# Nanobody interface review: a LigA domain protein from Chloroflexota

The target is a Chloroflexota protein containing a domain of the type found in the LigA subunit of the extradiol ring-cleavage dioxygenase LigAB. The sequence used may cover only one domain of the protein.

Target sequence: MGIAEIEMFLRRLITDEDWRRRLLANPHAVLAEAGLTAAERWAVLEALWDSDERGRDFLLLLRTRLALVGVPVGQLPAELFPPQGDE

The site is a helical surface, and the binder is a nanobody (VHH) of 118 residues.

Starting binder sequence: QVQLVESGGGLVQAGGSLRLSCVVSGSVSGTLGTGWYRQAPGKQRELVAAIFPEGDTSYVDSVKGRFTISKDNAKKTVYLQMNSLKPEDTADYFCNLLYLRGGLRKVWGQGTQVTVSS

Modelled complex:
Amino acid sequence: MGIAEIEMFLRRLITDEDWRRRLLANPHAVLAEAGLTAAERWAVLEALWDSDERGRDFLLLLRTRLALVGVPVGQLPAELFPPQGDE
Amino acid sequence: QVQLVESGGGLVQAGGSLRLSCVVSGSVSGTLGTGWYRQAPGKQRELVAAIFPEGDTSYVDSVKGRFTISKDNAKKTVYLQMNSLKPEDTADYFCNLLYLRGGLRKVWGQGTQVTVSS
């Protein structure tokens, strides 16, 4: 599994605000250059929609969606994600 | 005005097959992908399979090897071929479409019921 690629993707989302804005504006083009599996790309799209529609924290939503498609999110550095309300 | 209409659901015996169709009508540009979901009574709607415009597919583990998602761009239709059906596949099946139109958009169909009897 590409856990290292997922970590790099998440770190870019956190550190590169211009890239994050491009992802929100044109997800297809940006995701096409990522090394994510189809399941991971779908998880990103769903998290983008839900965060855009409801104003929820994108990274928390993405963590949940990635876990649902089998990504071992517990192996990712914990500092990538903000604290959840039911921590 | 994008609309999705599912069809092909019904009653089938365990071990049987069904093919669901999701027809997209209206003007659509910026398509990001189509997903099939299912919802059993009292449960949350869950992803079953997804297909991207370039043809890549994703499946949840419980349906791998039994279900196949495919598309026919000329007919604006996405299919879910469901083989070796089990009673636990009983659910309402919904398709959605993610697309861009001044932002990220999602549209759902009304669903089609699949009942698998033993």

Numbering runs sequentially along each chain and follows no antibody scheme. All structures are computed, and every binding outcome is a prediction from the modeled interface, not a measurement.

In the starting model, target W42 lies among binder L47, A50, F52 and L98, while the binder's framework Y37 hydrogen-bonds to target W42 and E46. In the binder's CDR2 loop, E54 and D56 form salt bridges with target R41. CDR1 meets target P27 and L45, and CDR3 extends to target L48 and W49.

## CDR3 and the target's tryptophans

T34->D with L98->K, against the starting sequence: the predicted advantage goes to the starting sequence. Binder L98 in CDR3 rests on target W42 and L45, while T34 in CDR1 only grazes that tryptophan. The variant cannot be placed on the target with confidence. Burying charges beside these nonpolar side chains is probably costly, though either mutation could be responsible.

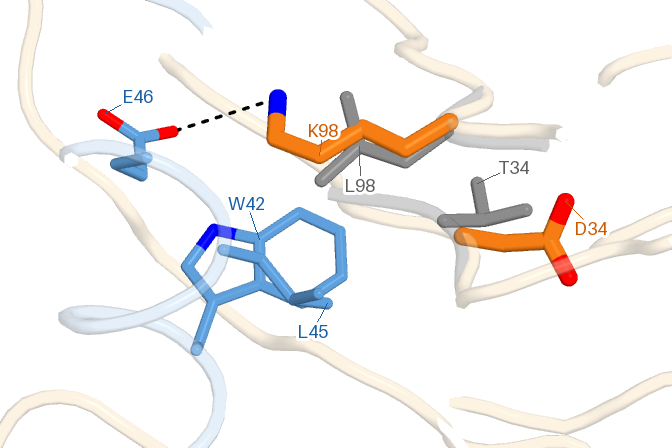
L98->K and T34->D near target W42, L45 and E46, with old side chains in gray, new ones in orange and target residues in blue. Here and below, any dashes link polar atoms that lie close in one sampled model; a bond that most other predictions lack is treated as absent in the text.

The variant L104->I with K106->L is predicted to enhance affinity and becomes the parent sequence, the design on which further mutations are made. Binder I104 keeps the leucine's contacts with target L48 and W49 and adds target P27. Binder L106 lies against target W49 as the lysine did, and binder L98 now reaches that ring too. A more uniformly nonpolar surface plausibly suits the tryptophan, but the two contributions cannot be separated.

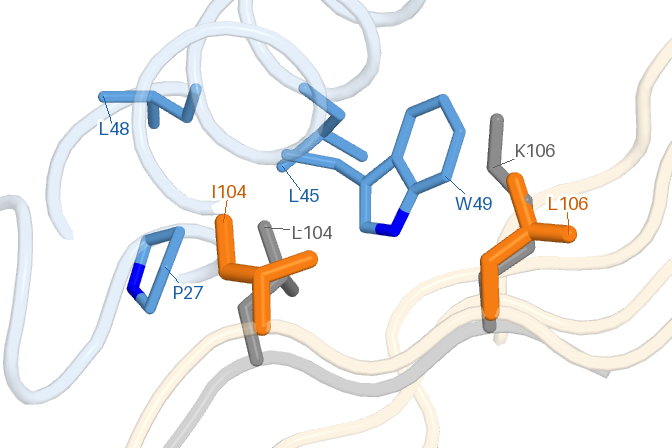
L104->I and K106->L with target P27, L45, L48 and W49.

With E54->R, L100->Y and L106->E, modeled recognition of the target is far poorer. In the parent, binder E54 pairs with target R41, binder L100 touches target P27, and binder L106 covers target W49. No reliable arrangement emerges for the variant. Likely liabilities include one arginine facing another and a carboxylate taking over a hydrophobic contact.

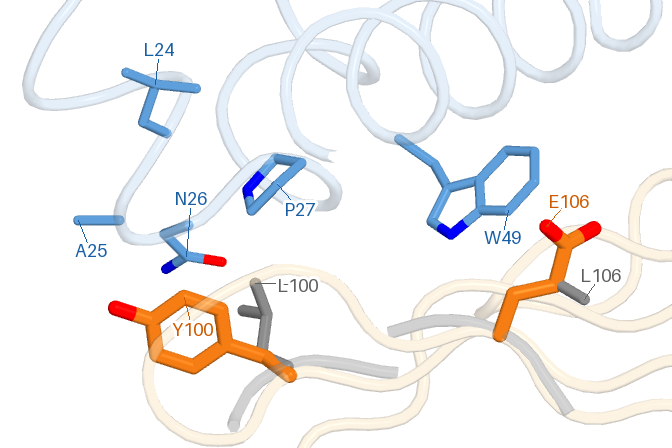
L100->Y and L106->E, overlaid on the parent's pose, near target A25, P27 and W49.

G35->D, T57->S and I104->N, against the parent sequence: a large predicted advantage to the parent. Binder G35 and T57 lie just within reach of target W42 and A38, respectively, whereas binder I104 sits against target P27, L48 and W49. The variant's contacts are uncertain. An amide on that nonpolar patch and an acid near target W42 may both shed water without gaining a partner.

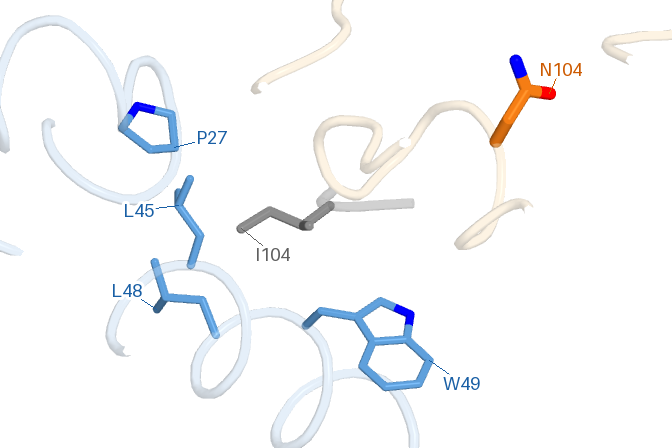
I104->N, superimposed on the parent's pose, among target P27, L45, L48 and W49.

## CDR2 around target R41 and W42

The variant G35->H, F52->L and D56->M is predicted to lower affinity sharply. Binder F52 spans target A38, R41 and W42, and binder D56 forms a salt bridge with the same arginine. Methionine cannot supply that charge, and histidine adds bulk where glycine skirts target W42. The model settles on no dependable placement, so the leucine's own effect is unknown.

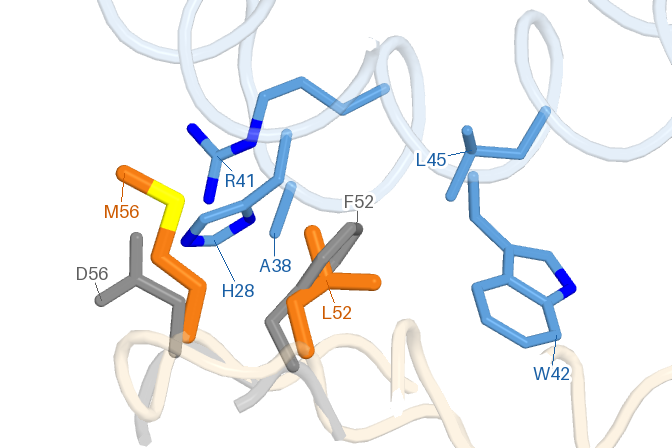
F52->L and D56->M, laid onto the parent's pose, beside target A38, R41 and W42.

With F52->Y and D56->W, recognition is expected to be far poorer. Tyrosine retains the ring that faces target A38, R41 and W42 in the parent, but tryptophan replaces a small acidic partner of the arginine with a large neutral one. That seems the more disruptive change, although there is no trustworthy pose to confirm it.

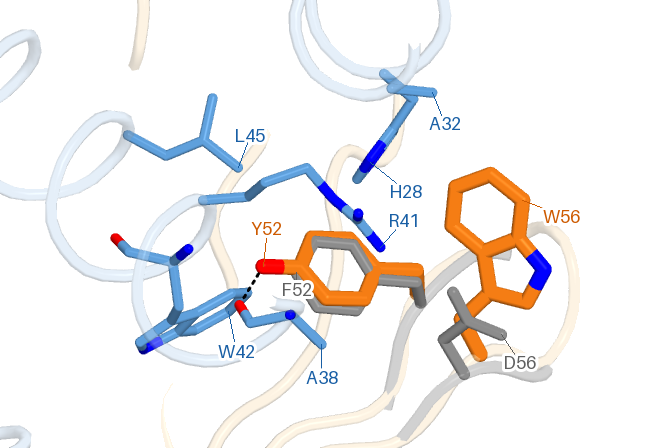
F52->Y and D56->W with target H28, A38, R41 and W42.

L32->A with F52->P, against the parent sequence: predicted binding strongly favors the parent. Binder L32 in CDR1 covers target P27, H28 and L45, and binder F52 covers target A38, R41 and W42. Both replacements offer less hydrophobic surface, and proline may also distort the CDR2 backbone. How the variant would sit remains unresolved.

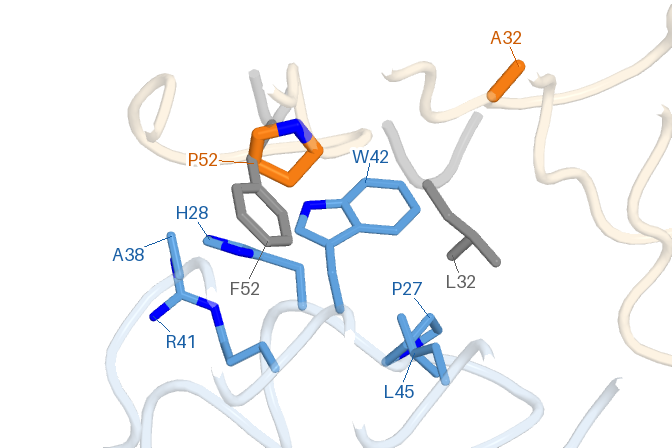
F52->P and L32->A near target P27, H28, R41, W42 and L45.

## The nonpolar surface around target L45 and P27

The variant G33->L with L98->I is computed to be strongly affinity-lowering. Binder G33 is at the fringe of target W42, and binder L98 contacts target W42 and W49. The variant has no well-defined binding position. A leucine may not fit where glycine was, or the branching of isoleucine may alter the packing, and this pair alone cannot distinguish the two.

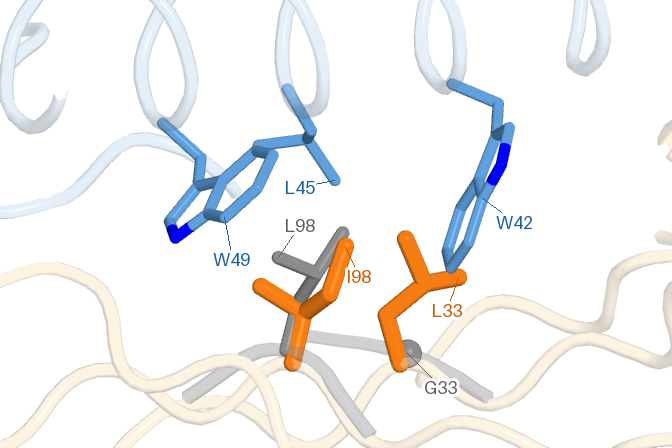
L98->I and G33->L, overlaid on the parent's pose, beside target W42, L45 and W49.

With L100->Y and I104->L, predicted recognition is poorer. Both parent residues touch target P27, and binder I104 also meets target L48 and W49. The new contacts cannot be assigned reliably. Leucine at binder position 104 is compatible with a defined interface in the starting design, which casts some suspicion on the bulkier tyrosine, though the reversion may cost something too.

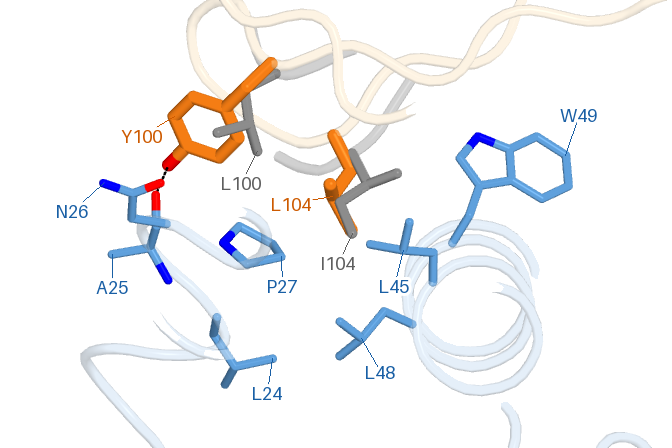
I104->L and L100->Y with target A25, P27, L48 and W49.

## The flanks at target A39 and W49

D56->N, S58->R and L98->T, against the parent sequence: the parent leads by a wide margin in predicted binding. The mutations neutralize a partner of target R41, put a long cation where serine meets target A38 and A39, and shrink a hydrophobic contact with target W42 and W49. Each is a plausible loss, and the variant is too uncertainly positioned to tell them apart.

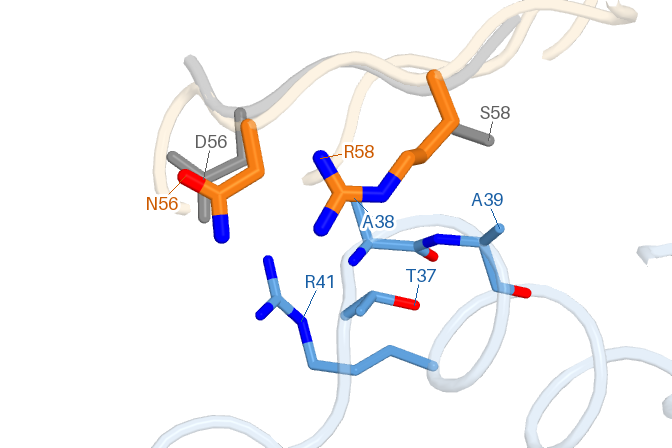
S58->R and D56->N, superimposed on the parent's pose, near target A38, A39 and R41.

The variant S58->T with I104->V is predicted to raise affinity and is carried forward. Binder T58 touches target A38 and A39 just as serine did. Binder V104 retains target L48 and W49 but gives up P27, and binder L98 loses its contact with target W49. The contacts do not explain the gain.

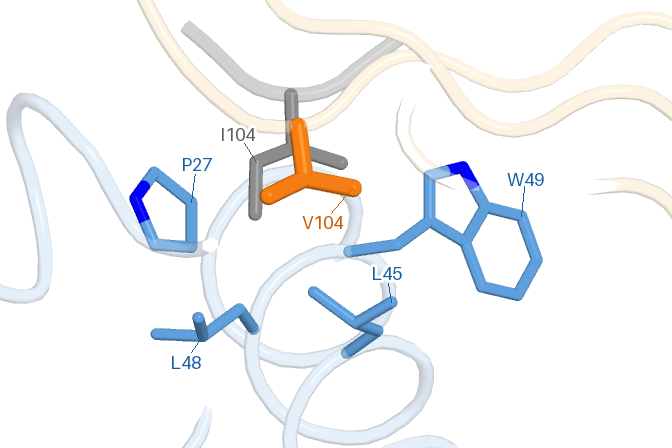
I104->V beside target P27, L45, L48 and W49.

With F52->L, T58->Y and L98->I, modeled recognition is better, and all three mutations enter the parent sequence. Binder L52 keeps target A38 and R41 but no longer reaches W42. Binder Y58 lies on target A39 and extends to V69, while binder I98 adds target E46 to the leucine's contacts with W42 and L45. The tyrosine's longer reach may help, although no mutation is isolated. Both L52 and I98 appear in earlier, much poorer variants, so a losing combination does not rule out each of its members.

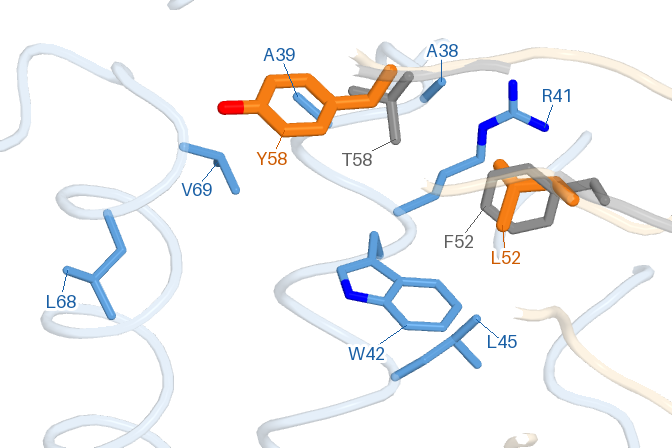
F52->L and T58->Y with target A38, A39, R41, W42 and V69.

## The rim from target H28 to R41

L32->Y with E54->Q, against the parent sequence: the computed advantage stays with the parent. Where binder L32 nestles against target P27, H28 and L45, tyrosine only brushes H28. Binder Q54 trades the salt bridge with target R41 for a hydrogen bond to the backbone of target H28 and a contact with target A32. These additions apparently fail to repay the lost packing and charge pairing.

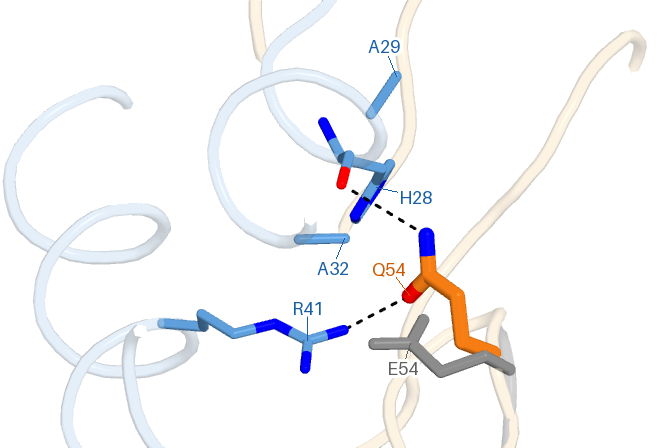
E54->Q near target H28, A29, A32 and R41.

The variant P53->R, E54->D and V104->I is predicted to be affinity-enhancing and becomes the parent sequence. Binder R53 leans on target H28 as proline did. Binder D54 preserves both the contact with that histidine and the salt bridge with target R41, so a shorter acid can serve here. Binder I104 contacts target W49 but loses L48. With no new partners gained, the source of the improvement is unclear.

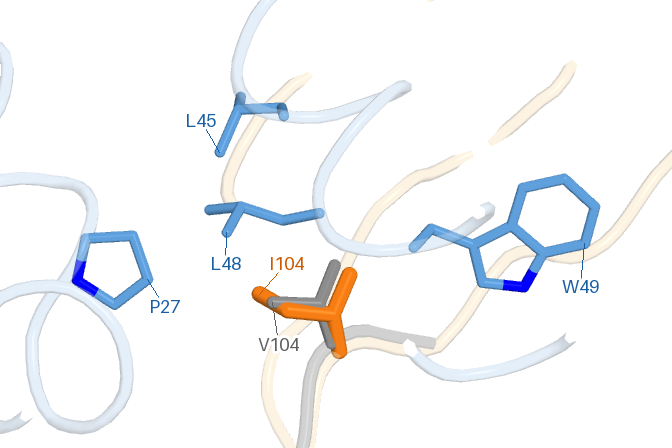
V104->I among target P27, L45, L48 and W49.

With D56->Y, Y58->F and R105->Y, expected recognition is far poorer. In the parent, binder D56 pairs with target R41, binder Y58 contacts target A38, A39 and V69, and binder R105 is marginal to target W49. The variant yields no convincing complex. Losing the acid is a reasonable suspect, as in the earlier replacements of binder D56, but the other two mutations may contribute.

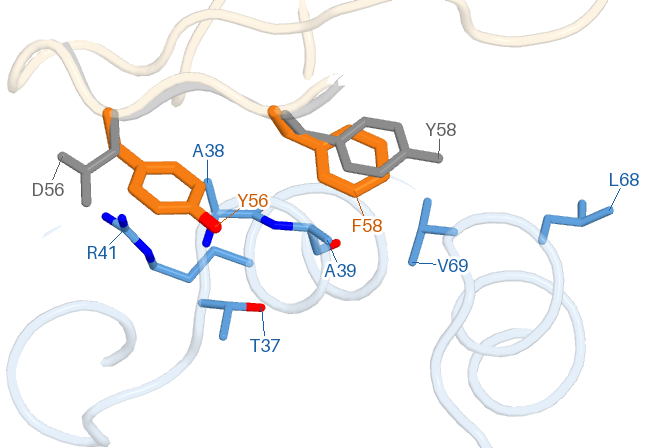
Y58->F and D56->Y, laid onto the parent's pose, near target A38, A39, R41 and V69.

## The binder surface enclosing target W42

T34->W with A50->F, against the parent sequence: the prediction heavily favors the parent. Binder A50 sits directly against target W42, with binder T34 at the edge of that contact. The model cannot seat the variant reliably. Two large aromatic side chains probably fill the space that the target's own tryptophan needs.

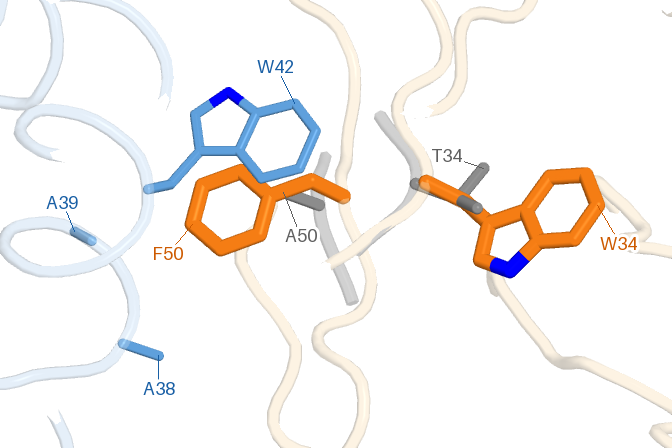
A50->F and T34->W beside target A38, A39 and W42.

The variant G33->F with L52->I is predicted to reduce affinity greatly. Binder G33 only skims target W42, and binder L52 rests on target A38 and R41. Where their replacements would lie is uncertain. Together with the earlier G33->L variant, this suggests little room for a large side chain at binder position 33, though neither mutation is tested alone.

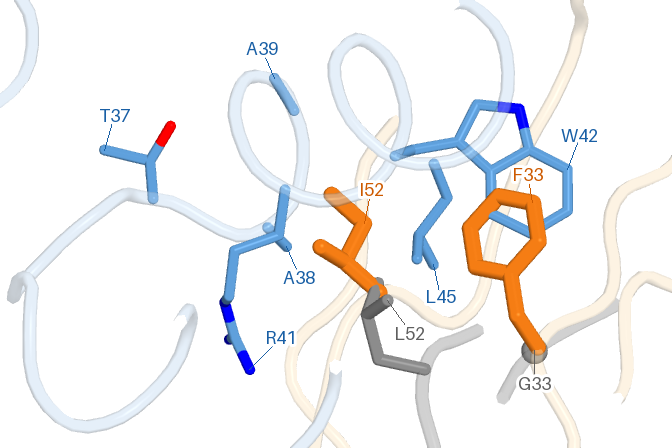
L52->I and G33->F, overlaid on the parent's pose, with target A38, R41, W42 and L45.

With R53->K, I98->T and L100->F, computed recognition is far poorer. Binder K53 keeps the contact with target H28, binder F100 adds target A25 to P27, and binder I104 regains target L48. However, T98 makes only glancing contact with target W42 and L45, where isoleucine fits against both and against target E46. Gains at the edge seem unable to offset looser packing at the center.

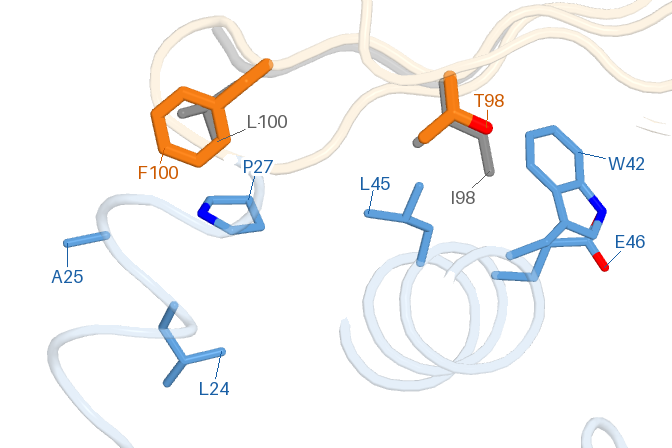
L100->F and I98->T near target A25, P27, W42, L45 and E46.

## The interface as a whole

The best design is the parent sequence established by P53->R, E54->D and V104->I. Relative to the start, it carries F52->L, P53->R, E54->D, S58->Y, L98->I, L104->I and K106->L. Its predicted binding is far better than that of the starting design, and its modeled interface is moderately confident.

Final binder sequence: QVQLVESGGGLVQAGGSLRLSCVVSGSVSGTLGTGWYRQAPGKQRELVAAILRDGDTYYVDSVKGRFTISKDNAKKTVYLQMNSLKPEDTADYFCNLIYLRGGIRLVWGQGTQVTVSS

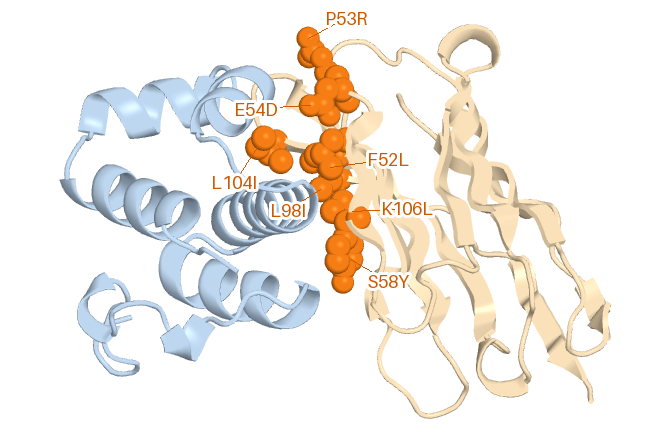
The final complex, with the target in pale blue, the binder in pale orange and side chains that differ from the start as orange spheres.

Because every variant combines mutations, preferences at single positions are inferences. The predictions favor a binder that surrounds target W42 while leaving it room. Binder L47, A50, N96 and I98 line that space, and binder Y37 supplies hydrogen bonds to target W42 and E46. Binder position 98 does best with isoleucine or leucine.

On the CDR2 side, the predictions favor two acids facing target R41: aspartate or glutamate at binder position 54 and aspartate at 56. Leucine suffices at binder position 52, arginine is accommodated at 53, and tyrosine at 58 extends the interface to target V69. Elsewhere they favor aliphatic side chains, with binder L32 and L100 against target P27, and isoleucine or valine at binder position 104 joining L106 against target W49.

The changes to avoid, as far as these predictions go, are bulk or charge at binder positions 33 to 35, a large ring at 50 or 100, loss of either CDR2 acid, replacement of L32, and polar or charged side chains at 98, 104 or 106.